# A nanobody against GDP-mannose pyrophosphatase

The starting design is a 122-residue nanobody that sits across a helix and a neighbouring strand of an alphaproteobacterial GDP-mannose pyrophosphatase. Every structure and outcome here is computed, with no experiment to confirm it. Numbering is sequential along each chain.

Target: MRDRVPDPGERPPVTDQTPDIVATATRVTYENRWMRVREDAIRRRDGSPGIYGVVEKDDFTLVVPIHDDGSVELVQQYRYPVGERLWEFPMGMWGPRGTDPLVVAAHELREETGLVATHLRHVGTMFEAPGTMNQGAHIVLATGLTRGEAALETEEQDLISRRIPRPEFDRMIRDGEIRDAITMAAWGLLLVKGLVKP

Starting binder: DVQLVESGGGLVQPGGSLRLSCAASGFTISTNIVGWFRQAPGKEREFIGAIEGEIGEIFYAVSEKGRFTISRDNSKNTLYLQMNSLRPEDTAVYYCAALLSNPPLGELTLYWGQGTLVTVSS

Computed backbone of the complex, before any changes:
């Protein structure tokens, strides 16, 4: 049995993890093919009632592509909810729920950038916005890169990719040109784990 | 044990065609990314193209359009490279490769065959 990469929502049990808030009723208020919104009636630890809105989305995979010279690969695309084009590491979903995040990473990297990695490593998981949604992310480091054809989806036709030298990447973060939180968090995880040079 | 064994290389005249085969064992090609690379004398290994997992989507290097076709036979666990309109610059060792799980490390790593030589000369 292969060692599996844990899903972001899959955590070992922690002793003393008694829920501080429990649901007493649940209602789906909106749903489409990308997300599901529910409103829960809840009870807090002190017995007080409340309401909690939750956005449900499937987990995604984010790929950090690092070229042999230390350059990174970024994509830029229009993010409709904020009305801007953002620089990000490649990310997305692919395949049936439960597909190995490393396989998802290889697919998304190739589809968005055309890059083929000869090595991919799962480096961790994180939550996107756990105060409002249950969506998690797998963070994958990709190295040994070669370039093939990209295969952008219809929803991604505005997407471009670019190889960014490391000093420029650092400047883009420092100067606020990169504003995607999970892109910066993924880089931070790699830095702290010692998988990239400071 | 993972093995990739290429065959079908040889000498061919310019304008000719050649079909390479890659017999895989120790893993299933239909659920993994498998593809072809080549290495000409004195050059770095060059990506040609690959078939992606269960869906079977095929993608090629940007420079490689129209002359080479990748296919697979899942019942034989075999990957193919059909090469048409061959030119002397296609002379290289051709490698089959698969991106496979390394379970103890939580990684995917490219596994290589030993290669098959294709020589295109008049």
């Amino acid at each position: 049995m292969r060692d599996r990469v844990p899903d972001p929502g899959e955590r070992p049990p922690v002793t003393d993890q008694t829920p501080d808030i429990v649901a007493t009723a649940t209602r789906v208020t909106y749903e489409n093919r990308w997300m599901r919104v529910r409103e829960d009636a809840i009870r807090r630890r002190d017995g007080s009632p409340g309401i909690y809105g939750v956005v449900e989305k499937d987990d995604f995979t984010l790929v950090v592509p690092i070229h042999d010279d230390g350059s990174v690969e970024l994509v830029q695309q229009y993010r409709y909810p904020v009305g801007e084009r953002l620089w990000e590491f490649p990310m997305g979903m692919w395949g049936p729920r439960g597909t190995d995040p490393l396989v998802v990473a290889a697919h998304e990297l190739r589809e968005e950038t055309g890059l083929v990695a000869t090595h991919l490593r799962h480096v961790g998981t994180m939550f996107e916005a756990p105060g409002t949604m249950n969506q998690g992310a797998h963070i994958v480091l990709a190295t040994g890169l070669t370039r093939g054809e990209a295969a952008l989806e219809t929803e991604e036709q505005d997407l471009i990719s670019r190889r960014i030298p490391r000093p420029e990447f650092d400047r883009m973060i420092r100067d606020g040109e990169i504003r995607d939180a999970i892109t910066m968090a993924a880089w931070g995880l790699l830095l702290v784990k010692g998988l990239v040079k400071p | 044990d993972v093995q990739l064994v290429e065959s079908g290389g040889g000498l061919v005249q310019p304008g000719g065609s050649l079909r390479l085969s890659c017999a895989a064992s120790g893993f299933t090609i239909s659920t993994n990314i498998v593809g072809w690379f080549r290495q000409a004398p004195g050059k770095e290994r060059e990506f040609i193209g690959a078939i992606e997992g269960e869906i079977g989507e095929i993608f090629y290097a940007v420079s490689e359009k129209g002359r080479f076709t990748i296919s697979r036979d899942n019942s034989k666990n075999t990957l193919y490279l059909q090469m048409n309109s061959l030119r002397p610059e296609d002379t290289a060792v051709y490698y089959c490769a698969a991106l496979l799980s390394n379970p103890p490390l939580g990684e995917l790593t490219l596994y290589w065959g030993q290669g098959t030589l294709v020589t295109v000369s008049s």

In the binder's CDR3, Gly106, Leu108 and Leu110 form backbone hydrogen bonds with target strand residues His122, Leu120 and Thr118. CDR2 faces the helix, where binder Glu52 and Glu57 form salt bridges with target Arg110. Each variant is made from the best design so far, the incumbent.

## E52Y/E57R/G106N

Once E52Y/E57R/G106N is introduced, the nanobody is predicted to bind more weakly. It has no reliable pose, but both acidic partners of target Arg110 are gone and one is now positive, which plausibly turns attraction into repulsion.

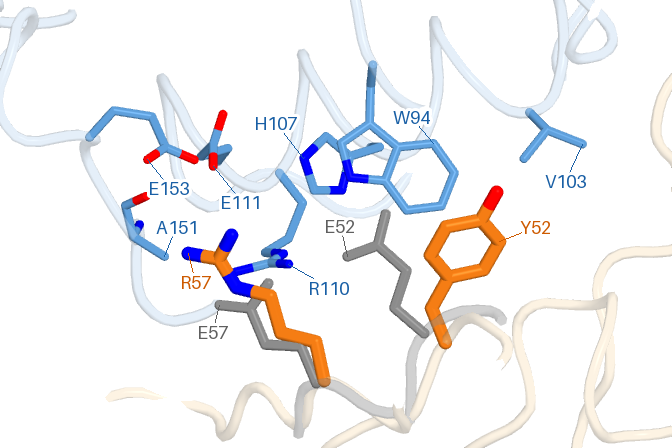
E52Y/E57R overlaid on the earlier pose, with old side chains gray, new ones orange, and target residues including His107 and Arg110 blue. Throughout, dashed lines are the polar contacts of just the one model drawn; some don't hold up in repeat predictions, and the text doesn't count them.

## F59Y/S101D/L108I

When you put F59Y/S101D/L108I into the binder, predicted affinity falls sharply. Binder Leu108 had nestled against target Leu102, Val103 and Leu120. Isoleucine branches nearer the backbone and may fit poorly there, though the uncertain pose leaves the cause open.

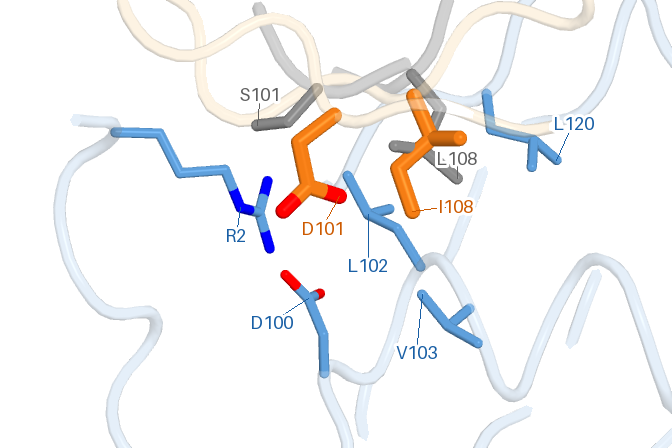
L108I/S101D near target Asp100, Leu102, Val103 and Leu120.

## E52T/E107V/L108Q

In our computational screen, E52T/E107V/L108Q is predicted to weaken binding greatly. No dependable pose emerges. Glutamine brings a polar amide to a hydrophobic patch, valine cannot replace binder Glu107's hydrogen bond to target His119, and threonine cannot form Glu52's salt bridge.

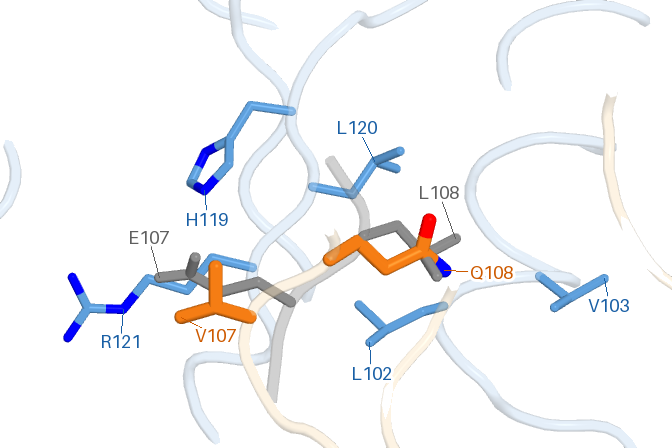
L108Q/E107V overlaid on the earlier pose, near target Leu102, His119 and Leu120.

## E52K/I55Q/F59I/E107R

With E52K/I55Q/F59I/E107R, the nanobody becomes a far weaker predicted binder. Its placement is unresolved. Two glutamates that lay beside target Arg110 and Arg121 turn positive, so charge repulsion is a reasonable suspect.

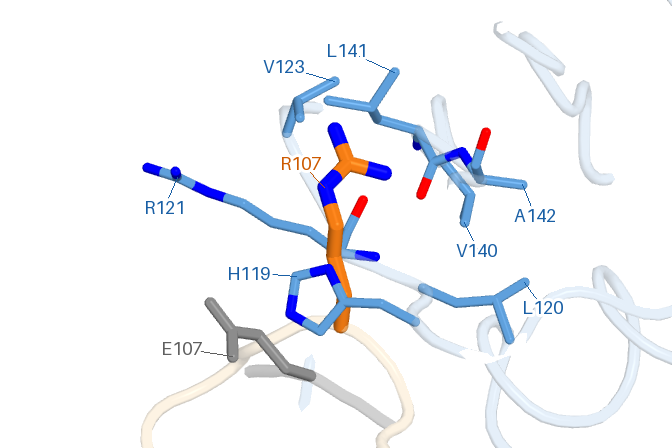
E107R overlaid on the earlier pose, near target His119 and Arg121.

## E52K/F59Y/P103V/E107D

Put in E52K/F59Y/P103V/E107D, and expected affinity drops steeply. Lysine again replaces a partner of target Arg110, while aspartate may be too short to reach target His119. Neither idea can be checked without a settled pose.

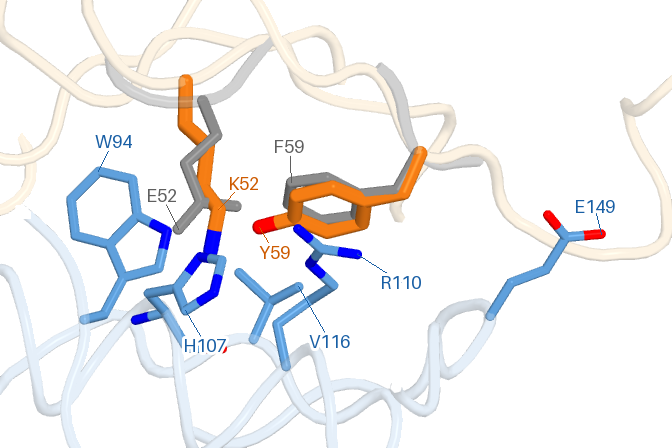
E52K/F59Y overlaid on the earlier pose, near target His107, Arg110 and Val116.

## G106N/L108M

G106N/L108M is predicted to strengthen binding, and the variant becomes the incumbent. Both positions keep their backbone hydrogen bonds. Binder Asn106 adds packing against target His122, and flexible Met108 covers the same hydrophobic patch as leucine did. Either change could supply the gain.

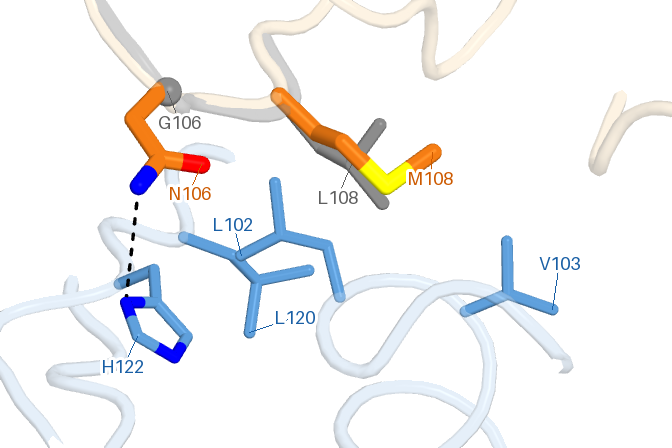
L108M/G106N with target Leu102, Val103, Leu120 and His122.

## L99Y/L110I

Once L99Y/L110I is introduced, modelled binding is far weaker, and the pose becomes uncertain. Binder Leu99 only grazed the target in the incumbent, whereas Leu110 paired its backbone with target Thr118. A beta-branched isoleucine may disturb that pairing.

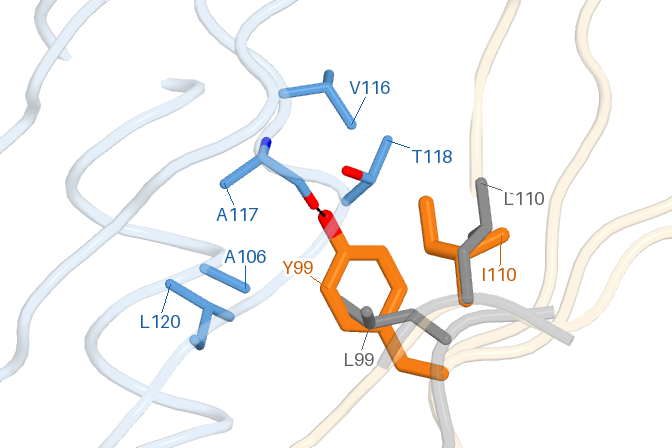
L99Y/L110I near target Ala106, Ala117 and Thr118.

## I55T/E57D/F59I/S101G

When you add I55T/E57D/F59I/S101G, predicted affinity falls. Binder Thr55 still touches target Trp94, and binder Ile59 still meets target Arg110 and Val116. The shorter Asp57 keeps the binder's salt bridge but lies close to target Glu111, a like charge that may offset it.

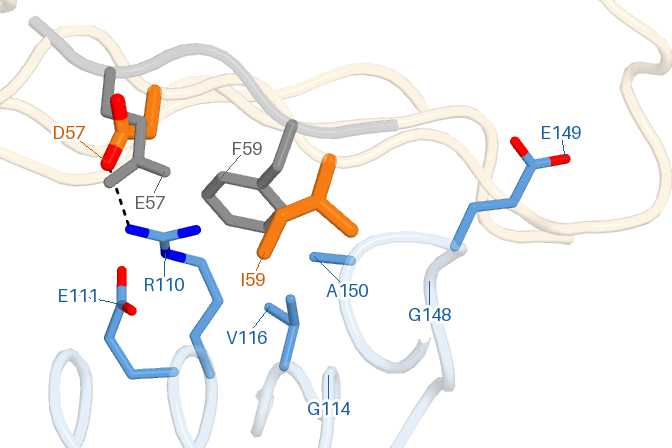
F59I/E57D with target Arg110, Glu111 and Val116.

## I55M/F59E/L99M/L110H

Our screen predicts that I55M/F59E/L99M/L110H weakens binding severely. There is no trustworthy pose. Binder Phe59 and Leu110 both provided nonpolar packing, which charged glutamate and polar histidine probably reproduce poorly.

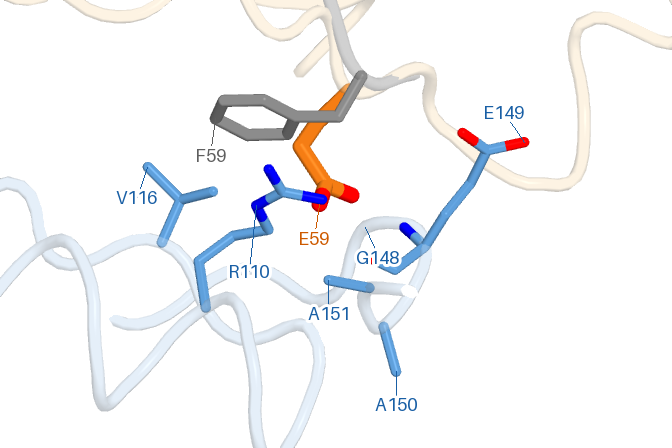
F59E overlaid on the earlier pose, near target Arg110, Val116 and Glu149.

## E57N/L110H

With E57N/L110H, the nanobody is expected to bind far more weakly, and it lacks a clear placement. Neutral asparagine gives up the salt bridge to target Arg110, and histidine may again be a poor substitute for leucine beside target Thr118.

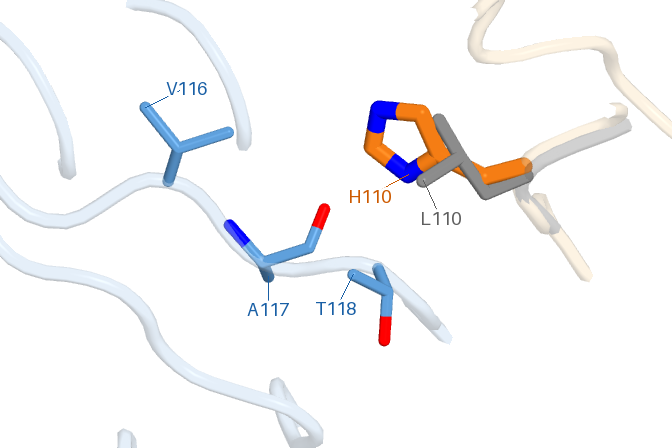
L110H near target Val116, Ala117 and Thr118.

## I33M/I55V/E107Y

Put I33M/I55V/E107Y into the binder, and computed affinity plunges. Binder Glu107 had hydrogen-bonded to target His119 and rested against target Arg121. A bulky, uncharged ring may suit that spot badly, although the pose is too doubtful to tell.

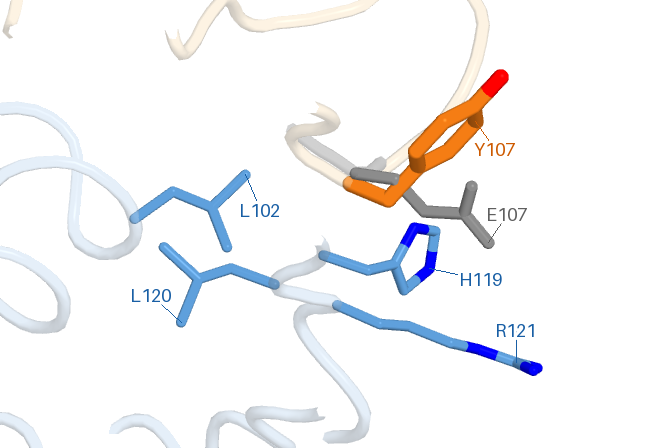
E107Y near target His119 and Arg121.

## F59A/L110F

In the screen, F59A/L110F is predicted to weaken binding. Binder Phe110 keeps the backbone bond and spreads onto target Val116 and Ala117, while binder Ala59 no longer reaches Val116. Losing the ring at position 59 may cost more than the new packing returns.

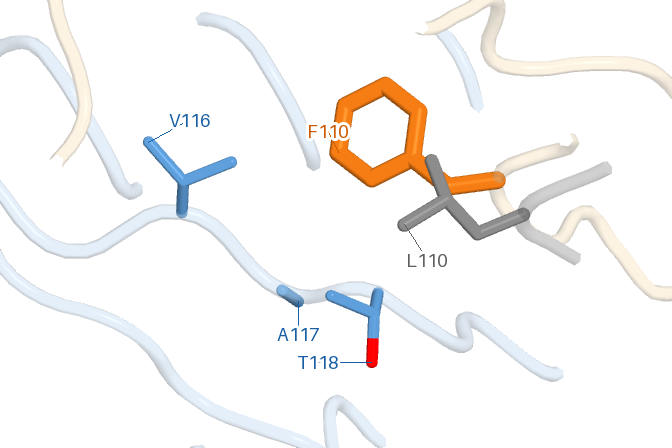
L110F with target Val116, Ala117 and Thr118.

## L99Y/P104E/N106G

Once L99Y/P104E/N106G is introduced, the nanobody becomes a tighter predicted binder, and all three mutations carry forward. Where leucine made only glancing contact, binder Tyr99 presses against target Ala106, Ala117 and Leu120 and hydrogen-bonds to the Ala117 backbone. Binder Glu104 makes no lasting contact, and the restored Gly106 keeps its backbone bond. Tyrosine is not tested alone, but its fit here casts suspicion on L110I in the earlier L99Y/L110I variant.

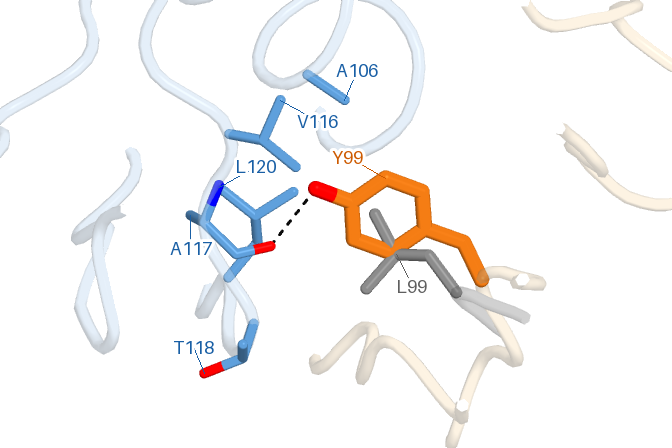
L99Y with target Ala106, Ala117 and Leu120.

## I33R/M108Y/T109F/L110I

When you add I33R/M108Y/T109F/L110I, predicted affinity falls sharply. The binder adopts a different pose, with its Arg33 forming a salt bridge to target Asp100. Binder Tyr108 leaves target Leu102 and Val103, and binder Ile110 loses the backbone bond to Thr118. The new contacts apparently cannot make up for the disrupted strand pairing.

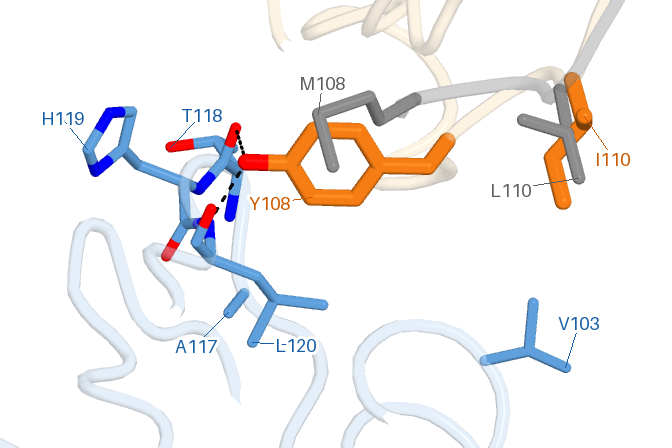
M108Y/L110I near target Val103, Thr118 and Leu120, with the old binder overlaid on the new pose.

## E52D/E54K/E57K/I58T

E52D/E54K/E57K/I58T is predicted to strengthen binding, giving a new incumbent. In the previous one, binder Glu52 and Glu57 had already left target Arg110 and lay against Trp94, so there is no salt bridge to lose. Binder Asp52 now hydrogen-bonds to target His107, while Lys54, Lys57 and Thr58 make no stable contact. That bond may explain the gain, though the four mutations are not separated.

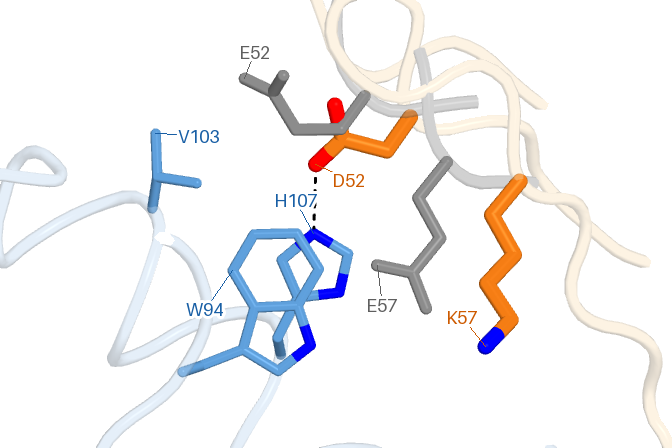
E52D/E57K with target Trp94, Val103 and His107.

## D52S/G106I/E107R

With D52S/G106I/E107R, modelled binding becomes far weaker and no pose is convincing. The acids that bonded to target His107 and His119 are both removed, and isoleucine may crowd the backbone pairing at target His122.

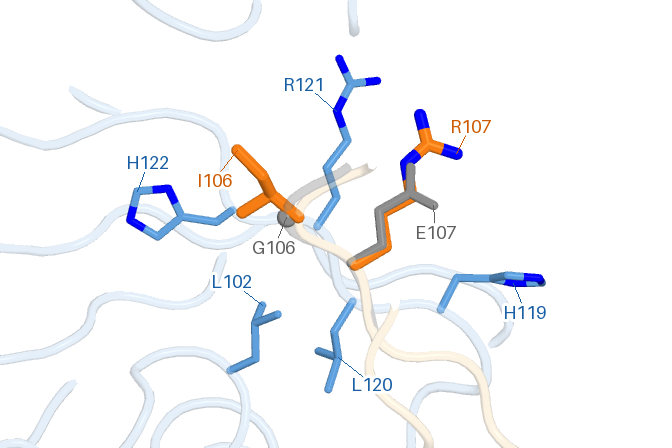
E107R/G106I near target His119, Arg121 and His122.

## G106A/M108Q

Put in G106A/M108Q, and expected affinity drops steeply, leaving the pose undefined. Glutamine is close to methionine in size but polar, a likely mismatch for target Leu102, Val103 and Leu120. Alanine may also contribute by restricting the loop.

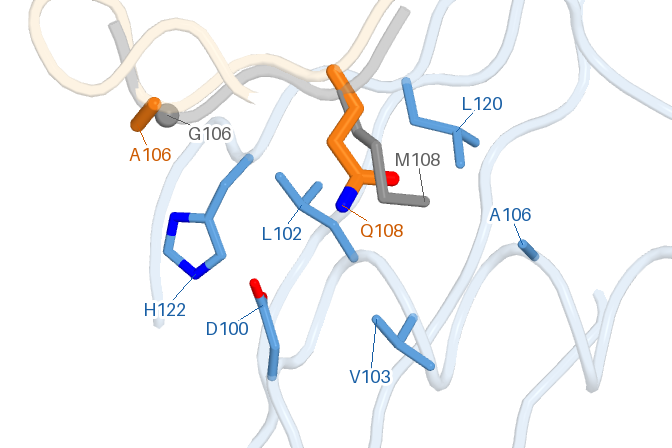
M108Q/G106A near target Leu102, Val103, Leu120 and His122.

## D52N/G106N/M108L

Our screen predicts that D52N/G106N/M108L weakens binding greatly. Binder Asn106 and Leu108 preserve the contacts at their positions, but Asn52 loses the hydrogen bond to target His107. That suggests the acid matters, although the contacts alone hardly explain so large a drop.

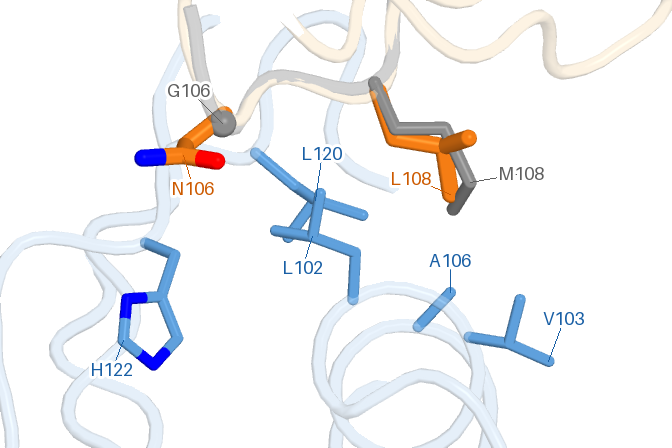
M108L/G106N with target Leu102, Val103, Leu120 and His122.

## The resulting design

The best design is the E52D/E54K/E57K/I58T variant, which also inherits L99Y/P104E/L108M. It is predicted to bind far better than the start, with a confidently modelled interface.

Final binder: DVQLVESGGGLVQPGGSLRLSCAASGFTISTNIVGWFRQAPGKEREFIGAIDGKIGKTFYAVSEKGRFTISRDNSKNTLYLQMNSLRPEDTAVYYCAAYLSNPELGEMTLYWGQGTLVTVSS

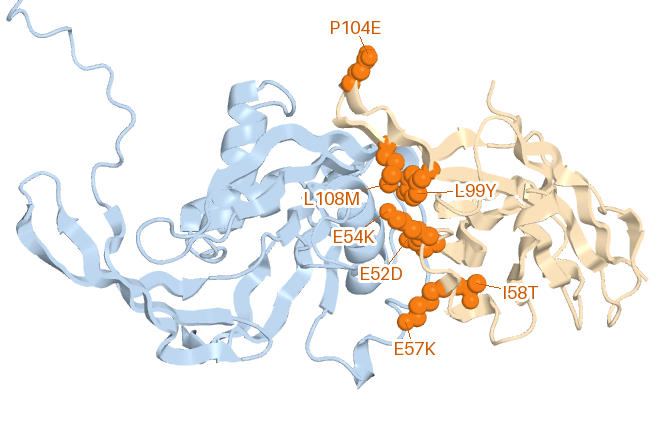
The whole final complex, with the target pale blue, the binder pale orange and side chains that differ from the start as orange spheres.

The predictions favor a CDR3 whose positions 106, 108 and 110 pair backbone to backbone with the target strand. Along it, the binder does best with glycine at 106, glutamate at 107 beside target His119 and Arg121, methionine at 108 on the hydrophobic patch, and leucine at 110. Binder Tyr99 adds packing and a hydrogen bond nearby.

On the helix side, they favor a short acid at binder position 52 for target His107 and phenylalanine at 59 against target His107 and Arg110. Binder Ile55 covers target Trp94, and framework Phe37 and Phe47 cover target Val116.

Because mutations always come in groups, the cautions are inferences. The predictions disfavor lysine or neutral residues at binder position 52, replacing Phe59 or Glu107, glutamine, isoleucine or tyrosine at 108, and isoleucine or histidine at 110.